The target, a bacterial surface-adhesin protein E-like domain-containing protein: MRQVCITSIMCGFFLFCPKGYAADWVYFAKDNAGNYKFYDRTSISYLSQGTVTVLKKDVYSRQGIADYVAQRAKNNLSTFGYSELSHVVCKEELNCKTREYRVLACTMYDKSGSVLEKQSASNGHQAWEPAIPGSENDAFGKLICTLSPKKIKKKK

The starting design, an 89-residue minibinder: MSGRARRVLSLILEAMAEENPAIAEDFEAYYEQNIDFYGTSADGIIDAGMTWLYSARYDRHMADLGYTKEEIDAIREKLADYVHGLRAL

Modelled complex:
């Protein structure tokens, strides 16, 4: 697909078009805080040794925003701008053989599309965590690890 | 398609059409175009509805219909709450 960011999005969108492509966010769950969860079907990348990377998006509910603001305040971090928290996009790595996962990086956005914060693993390393049976991470891992490469490709 | 799936689809389309028939028309077209991916189960139809509501396609369609950003967001949130709630049927 050709990138036509500026001319196509003149009615209030800012350019995020350095990426040059459209994500394909597919809904898969609502968590206990009421956040809606999506994965980007086009971002799925199969690595060696049974690992998979994927982009995941959480769209925050009112309760999810309140929870995150409270967590920042508890940790003596600034809450400035976080009442406008909209969504977060995280890159996750899943080990489908061991049923483990780790979060490699996240970017949090406000309702205007501006970046509130970026988080990344220290020096590119993050410990693997078990996908506890019955948890949301377990369900997500089962979903991603059972998708076939043909089914995840976007159709025109 | 099962009876539950048929009811879920009918309820989603009715809720969307109550806002505007053109909203329901675009979602129905979207689901039909992607039915190989979503399938015909009630859960698949709900996933399609939720995915469409949070897609760039929804944003563009609503803007083309003349809705403001505030209206687009409000209608999305109302319909998303309803569509997700149909999983309990």
């Amino acid at each position: 697909m050709r990138q036509v960011c500026i001319t196509s999005i003149m009615c209030g969108f800012f350019l995020f078009c350095p990426k040059g492509y459209a994500a394909d966010w597919v809904y898969f769950a609502k968590d206990n805080a009421g956040n809606y969860k999506f994965y980007d079907r086009t971002s799925i990348s199969y690595l060696s040794q049974g690992t998979v990377t994927v982009l995941k998006k959480d769209v925050y509910s009112r309760q999810g925003i309140a929870d995150y603001v409270a967590q920042r305040a508890k940790n003596n971090l600034s809450t400035f701008g976080y009442s406008e928290l909209s969504h977060v996009v995280c890159k996750e790595e899943l080990n489908c053989k061991t049923r483990e996962y780790r979060v490699l990086a996240c970017t949090m956005y406000d309702k205007s599309g501006s970046v509130l914060e970026k988080q990344s693993a220290s020096n590119g390393h993050q410990a693997w965590e078990p996908a506890i049976p019955g948890s949301e991470n377990d369900a997500f891992g089962k979903l991603i690890c059972t998708l076939s490469p043909k089914k995840i490709k976007k159709k025109k | 398609m099962s009876g539950r799936a048929r009811r879920v689809l009918s309820l989603i389309l009715e809720a969307m059409a109550e806002e505007n028939p053109a909203i329901a028309e675009d979602f129905e077209a979207y689901y039909e175009q992607n039915i190989d991916f979503y399938g015909t189960s009630a859960d698949g139809i709900i996933d399609a509805g939720m995915t469409w509501l949070y897609s760039a396609r929804y944003d563009r369609h609503m803007a083309d219909l003349g809705y403001t950003k505030e209206e687009i967001d409000a209608i999305r949130e109302k319909l998303a709450d309803y569509v997700h709630g149909l999983r309990a049927l």

The site lay mostly on the target's β-strands, where Val26, Tyr27, Tyr36, Phe38 and Val59 formed an aromatic and hydrophobic surface, with the basic Lys30 and Arg41 nearby. All the structures and effects described here were predicted by computation, so they are plausible but have not been verified by experiment.

The binder met this surface with three helices. From helix 3, Met50 lay against target Tyr27 and Tyr36, Thr51 touched Val26 and hydrogen-bonded to the backbone of Tyr27, and Tyr54 nestled against Tyr36, Phe38 and Val59. From helix 2, Phe37 rested on target Val26 and Arg41, while Asp36 formed a salt bridge with Lys155. From helix 5, Ala80 touched target Tyr36, and His84 hydrogen-bonded to Tyr27 while leaning on Lys30 and Tyr36. Each substitution was made in the best binder so far, called the parent.

The first design carried Tyr54Val, and predicted affinity fell sharply. The tyrosine had reached target Tyr36, Phe38 and Val59, whereas the valine variant could not be placed on the target with confidence. A short, branched side chain probably could not cover the surface that the ring had occupied.

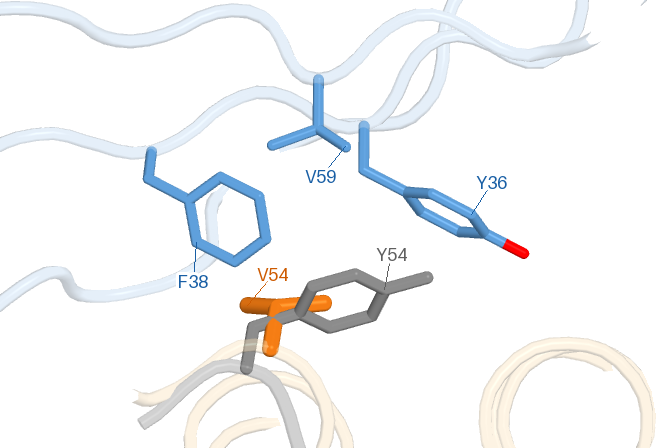
Tyr54Val, with the old side chain in gray, the new one in orange, and target Tyr36, Phe38 and Val59 in blue. Here and below, any dashes link polar atoms that lie close in one sampled model; the description keeps to bonds found in a majority of the models.

Asp81Asn, in helix 5, lowered predicted affinity. The aspartate had only grazed target Tyr36, and the asparagine made a hydrogen bond to it, so the contacts did not explain the loss. Giving up a negative charge near a site with basic residues may have cost more than the bond returned.

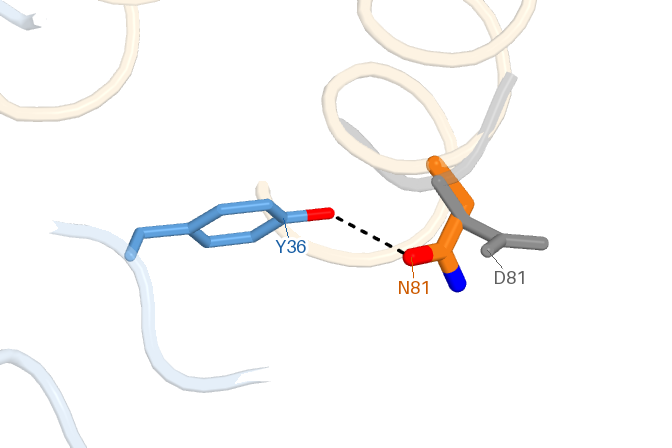
Asp81Asn beside target Tyr36.

With Ala80Val, predicted affinity dropped steeply. Both side chains sat against target Tyr36, so the contact itself survived. Valine's extra methyl groups may have crowded a close approach between helix 5 and that ring, and its branched shape is also less suited to a helix.

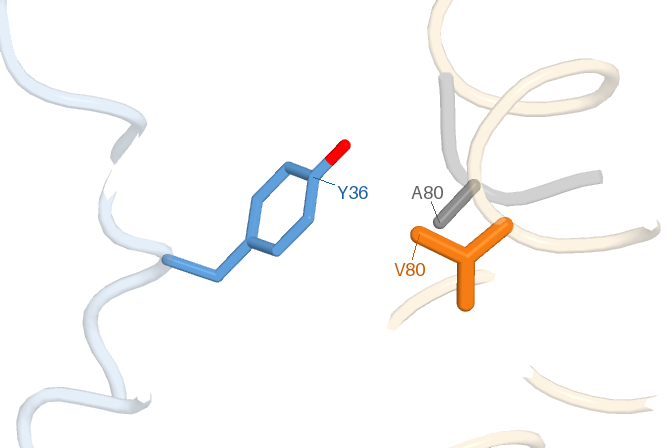
Ala80Val next to target Tyr36.

Met50Thr brought a large fall in predicted affinity. Threonine still touched target Tyr27 and Tyr36, but the contacts of helix 5 shifted: the Ala80 backbone gained a hydrogen bond to target Tyr36, Asp81 gained a salt bridge with target Lys30, and His84 came away from Tyr36. The long, flexible methionine probably filled the space by the two tyrosines in a way that new polar contacts could not replace.

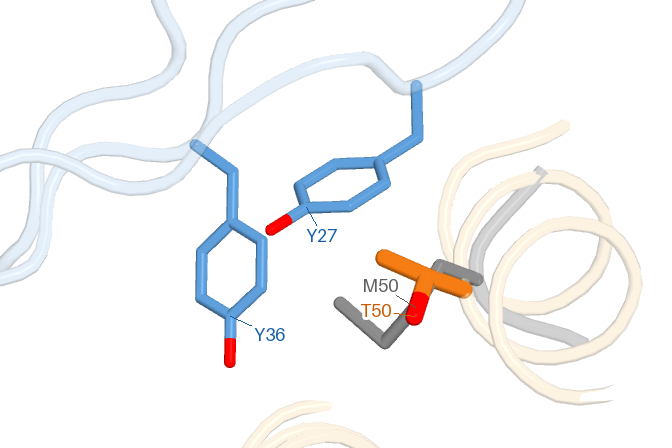
Met50Thr with target Tyr27 and Tyr36.

Arg87Met left predicted affinity about where it was. This helix 5 arginine had only brushed target Tyr27, and methionine made no lasting contact, which suggested that little depended on the position. The starting design remained the parent.

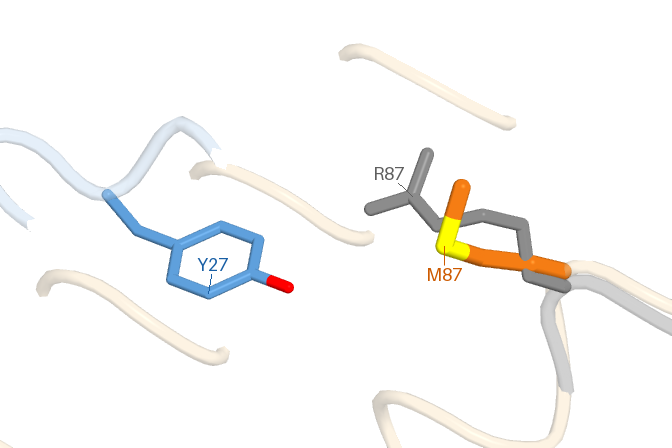
Arg87Met near target Tyr27.

Next came Phe37Ile, and predicted affinity fell a long way. Isoleucine stayed against target Arg41 and picked up Lys155, but lost Val26. A flat phenyl ring can lie along an arginine while reaching a neighboring hydrophobic group, and isoleucine apparently could not do both.

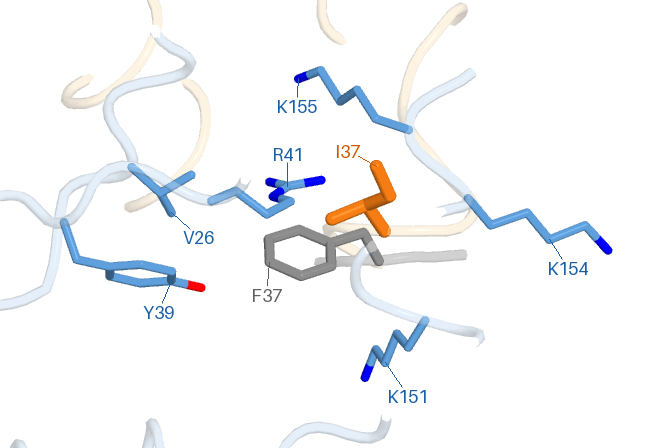
Phe37Ile among target residues including Val26, Arg41 and Lys155.

Tyr38Phe, in helix 2, raised predicted affinity, and this design became the parent. The binder's tyrosine had made no persistent contact with the target, and the phenylalanine only skimmed target Val26. So light a touch hardly explained the gain, though removing the hydroxyl may have let the ring settle more comfortably at the hydrophobic edge of the site.

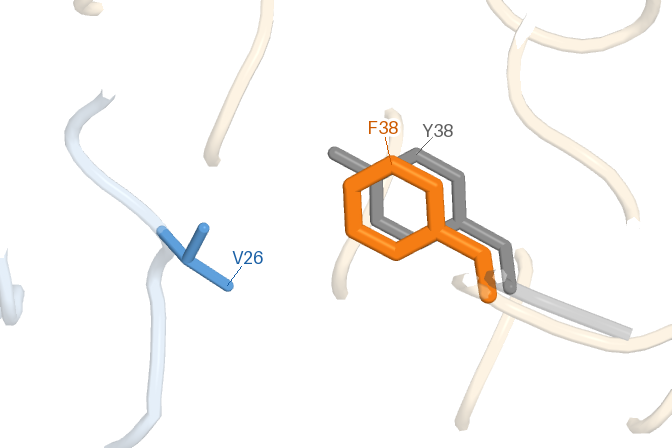
The binder's Tyr38Phe substitution beside target Val26.

On the new parent, Ala80Trp sent predicted affinity far down. Alanine had fitted against target Tyr36, but with tryptophan no reliable bound arrangement emerged. Together with the valine result, this suggested that the position had room for only a small side chain.

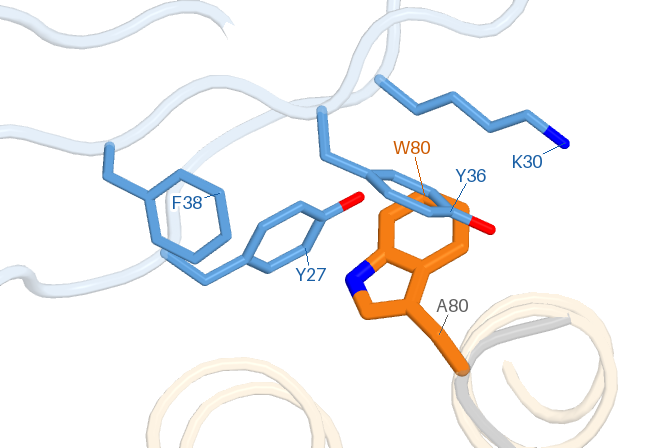
Ala80Trp laid onto the parent's pose, with target Tyr27, Lys30, Tyr36 and Phe38.

Predicted affinity also fell heavily with Tyr54Lys. The ring that had lain on target Tyr36, Phe38 and Val59 was gone, and the binder's placement became uncertain. Lysine has length but no flat face, and its charge was probably unwelcome on this nonpolar patch.

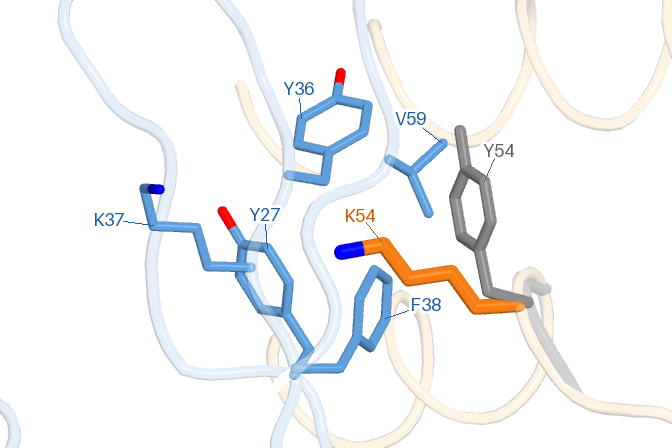
Tyr54Lys overlaid on the parent's pose, with target residues including Tyr36, Phe38 and Val59.

Tyr54Phe made little difference to predicted affinity and was not kept. Phenylalanine preserved the contacts with target Tyr36, Phe38 and Val59, although binder His84 lost its contact with Tyr36. The aromatic ring therefore seemed to be the useful part of Tyr54, and the hydroxyl dispensable.

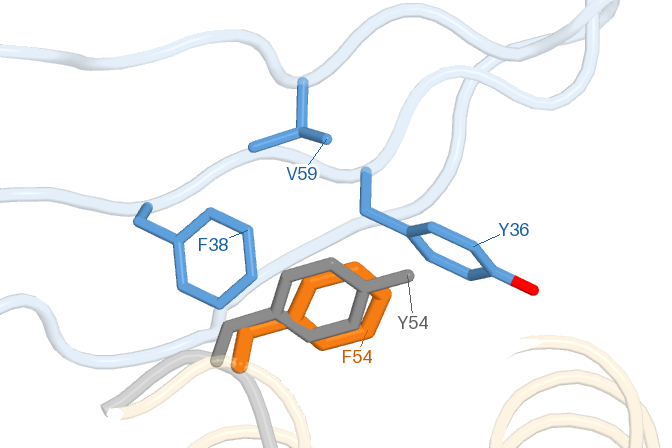
Tyr54Phe against target Tyr36, Phe38 and Val59.

The Phe37Val design showed a steep fall in predicted affinity. In this parent, Phe37 touched target Val26, Arg41 and Lys151, and valine held on to Arg41 alone. Both branched aliphatic replacements had now lost Val26, implying that hydrophobic character was not enough without the reach of the ring.

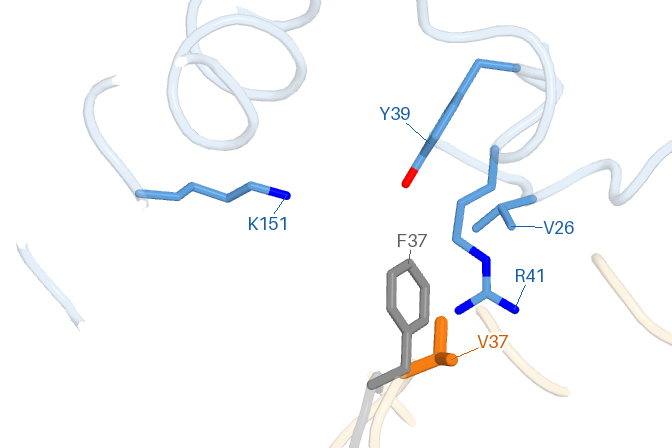
Phe37Val with target Val26, Tyr39, Arg41 and Lys151.

Predicted affinity held roughly steady with Ala56Asp. Neither residue at this helix 4 position engaged the target consistently, so the added charge had no evident partner. The parent stayed as it was.

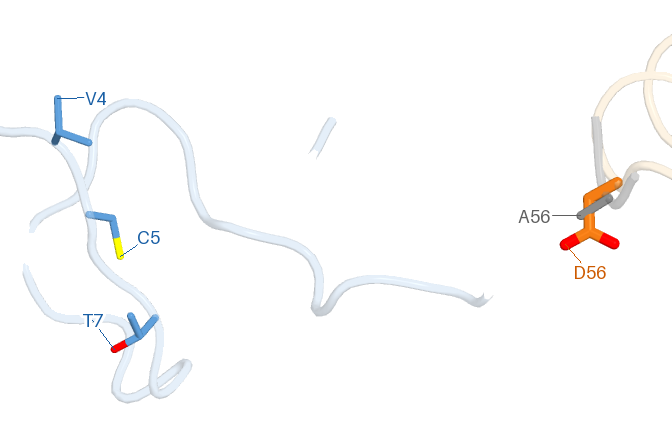
Ala56Asp, shown with target Val4, Cys5 and Thr7.

Asp59Arg, also in helix 4, caused predicted affinity to fall. Neither side chain kept up a contact with the target, leaving no direct explanation. Reversing the charge might have disturbed the binder's own helix or made it less compatible with a positively charged target.

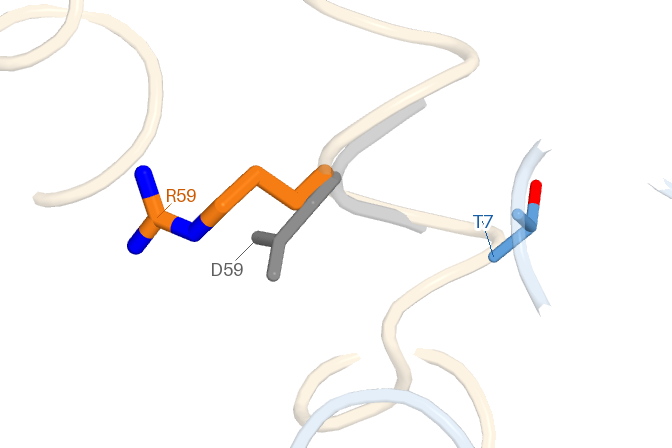
Asp59Arg, shown with target Thr7.

With His84Glu, predicted affinity rose, and the substitution joined Tyr38Phe in the parent. Histidine had hydrogen-bonded to target Tyr27 and rested on Lys30 and Tyr36. Glutamate kept the hydrogen bond and the Tyr36 contact, but lay against Tyr27 instead of Lys30. A carboxylate is a good acceptor for a tyrosine hydroxyl, which may account for the gain; no salt bridge with Lys30 appeared.

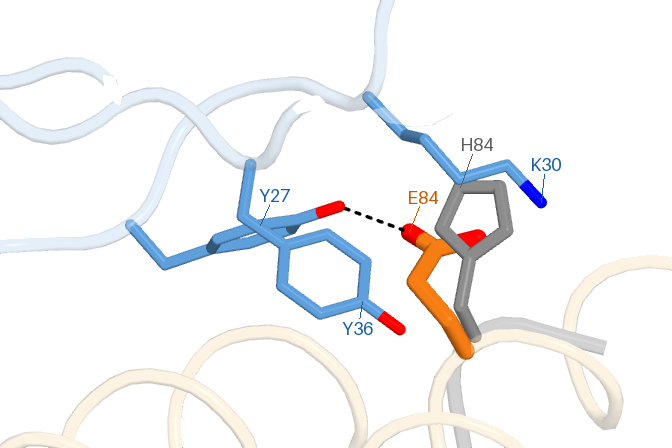
His84Glu with target Tyr27, Lys30 and Tyr36.

Tyr54Met cut predicted affinity severely. Methionine reached target Tyr36 and Phe38 but missed Val59. Elsewhere, binder Ala80 lost its contact with target Tyr36, and binder Asn34 gained a hydrogen bond to target Arg41. Of the replacements for Tyr54, only phenylalanine had been tolerated, so the patch appeared to need the breadth and rigidity of a ring.

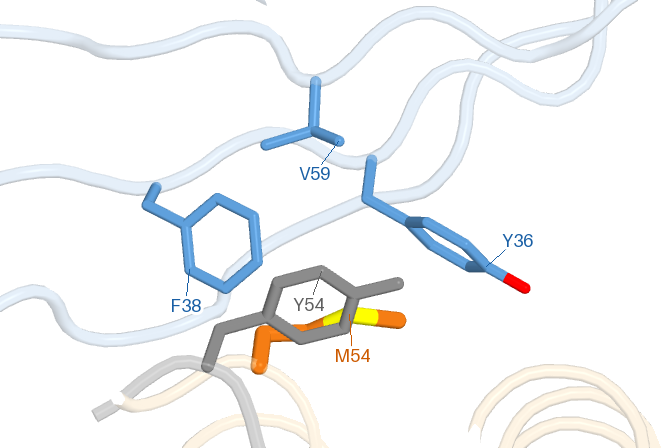
Tyr54Met beside target Tyr36, Phe38 and Val59.

After Glu32Asp, predicted affinity was essentially unchanged, and the parent was retained. The substitution shortened a helix 2 side chain while preserving its charge, and neither version had a stable contact with the target.

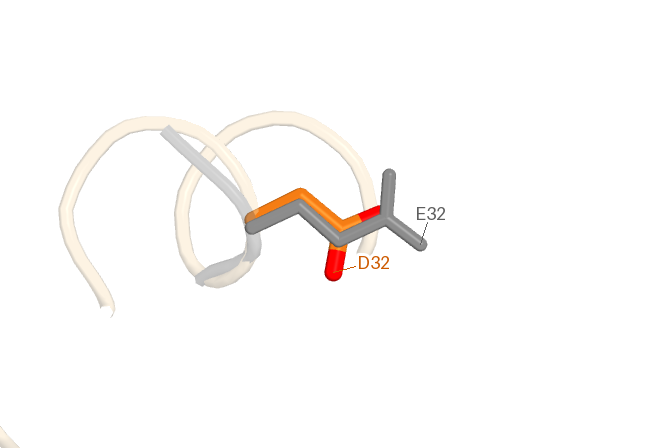
Glu32Asp, with no target residue close enough to be drawn.

Asn34Asp likewise left predicted affinity level and was not carried forward. Asparagine had made only glancing contact with target Arg41, whereas aspartate formed a salt bridge with it. Binder Asp36 also regained a salt bridge with target Lys155 that the parent lacked, and binder Asp47 came to rest on target Tyr27. These additions brought no clear benefit, perhaps because surface charges must give up favorable interactions with water in order to pair.

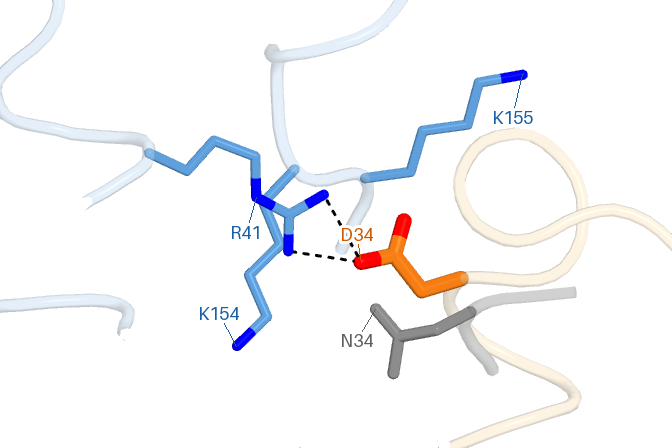
Asn34Asp with target Arg41, Lys154 and Lys155.

The best design overall was Tyr38Phe/His84Glu, with a confidently modelled interface and a predicted affinity far above that of the starting design.

Its sequence: MSGRARRVLSLILEAMAEENPAIAEDFEAYYEQNIDFFGTSADGIIDAGMTWLYSARYDRHMADLGYTKEEIDAIREKLADYVEGLRAL

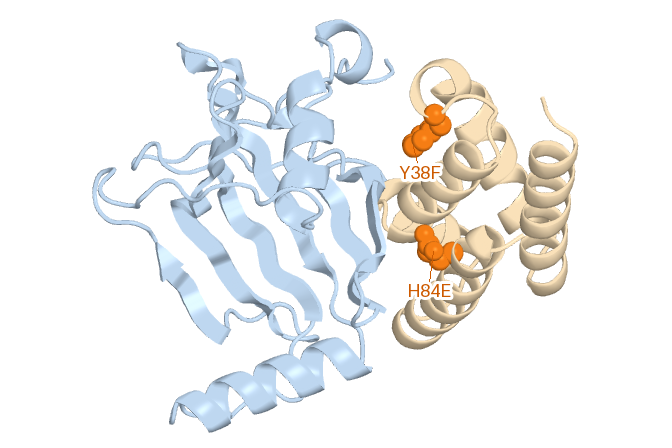
The final complex, with the target in pale blue, the binder in pale orange and the Tyr38Phe/His84Glu side chains as orange spheres.

For this target, the predictions favored a binder that fitted closely over the aromatic face of the strands. Binder position 54 needed a ring, either tyrosine or phenylalanine, across target Tyr36, Phe38 and Val59, and position 37 did best with phenylalanine spanning target Val26, Arg41 and Lys151. Methionine at 50 suited target Tyr27 and Tyr36, while a small alanine at 80 suited the close approach to Tyr36. Thr51 kept its hydrogen bond to the target's Tyr27 backbone, although no alternative was tried. Glutamate was preferred over histidine at 84 as a partner for target Tyr27, and phenylalanine over tyrosine at binder position 38.

The predictions argued against replacing the rings at 37 and 54 with nonaromatic side chains, shortening Met50 to threonine, enlarging Ala80, or making the Asp59Arg and Asp81Asn substitutions, both of which removed an acidic group. Extra hydrogen bonds and salt bridges did not reliably raise predicted affinity, so the hydrophobic fit was the first thing to protect.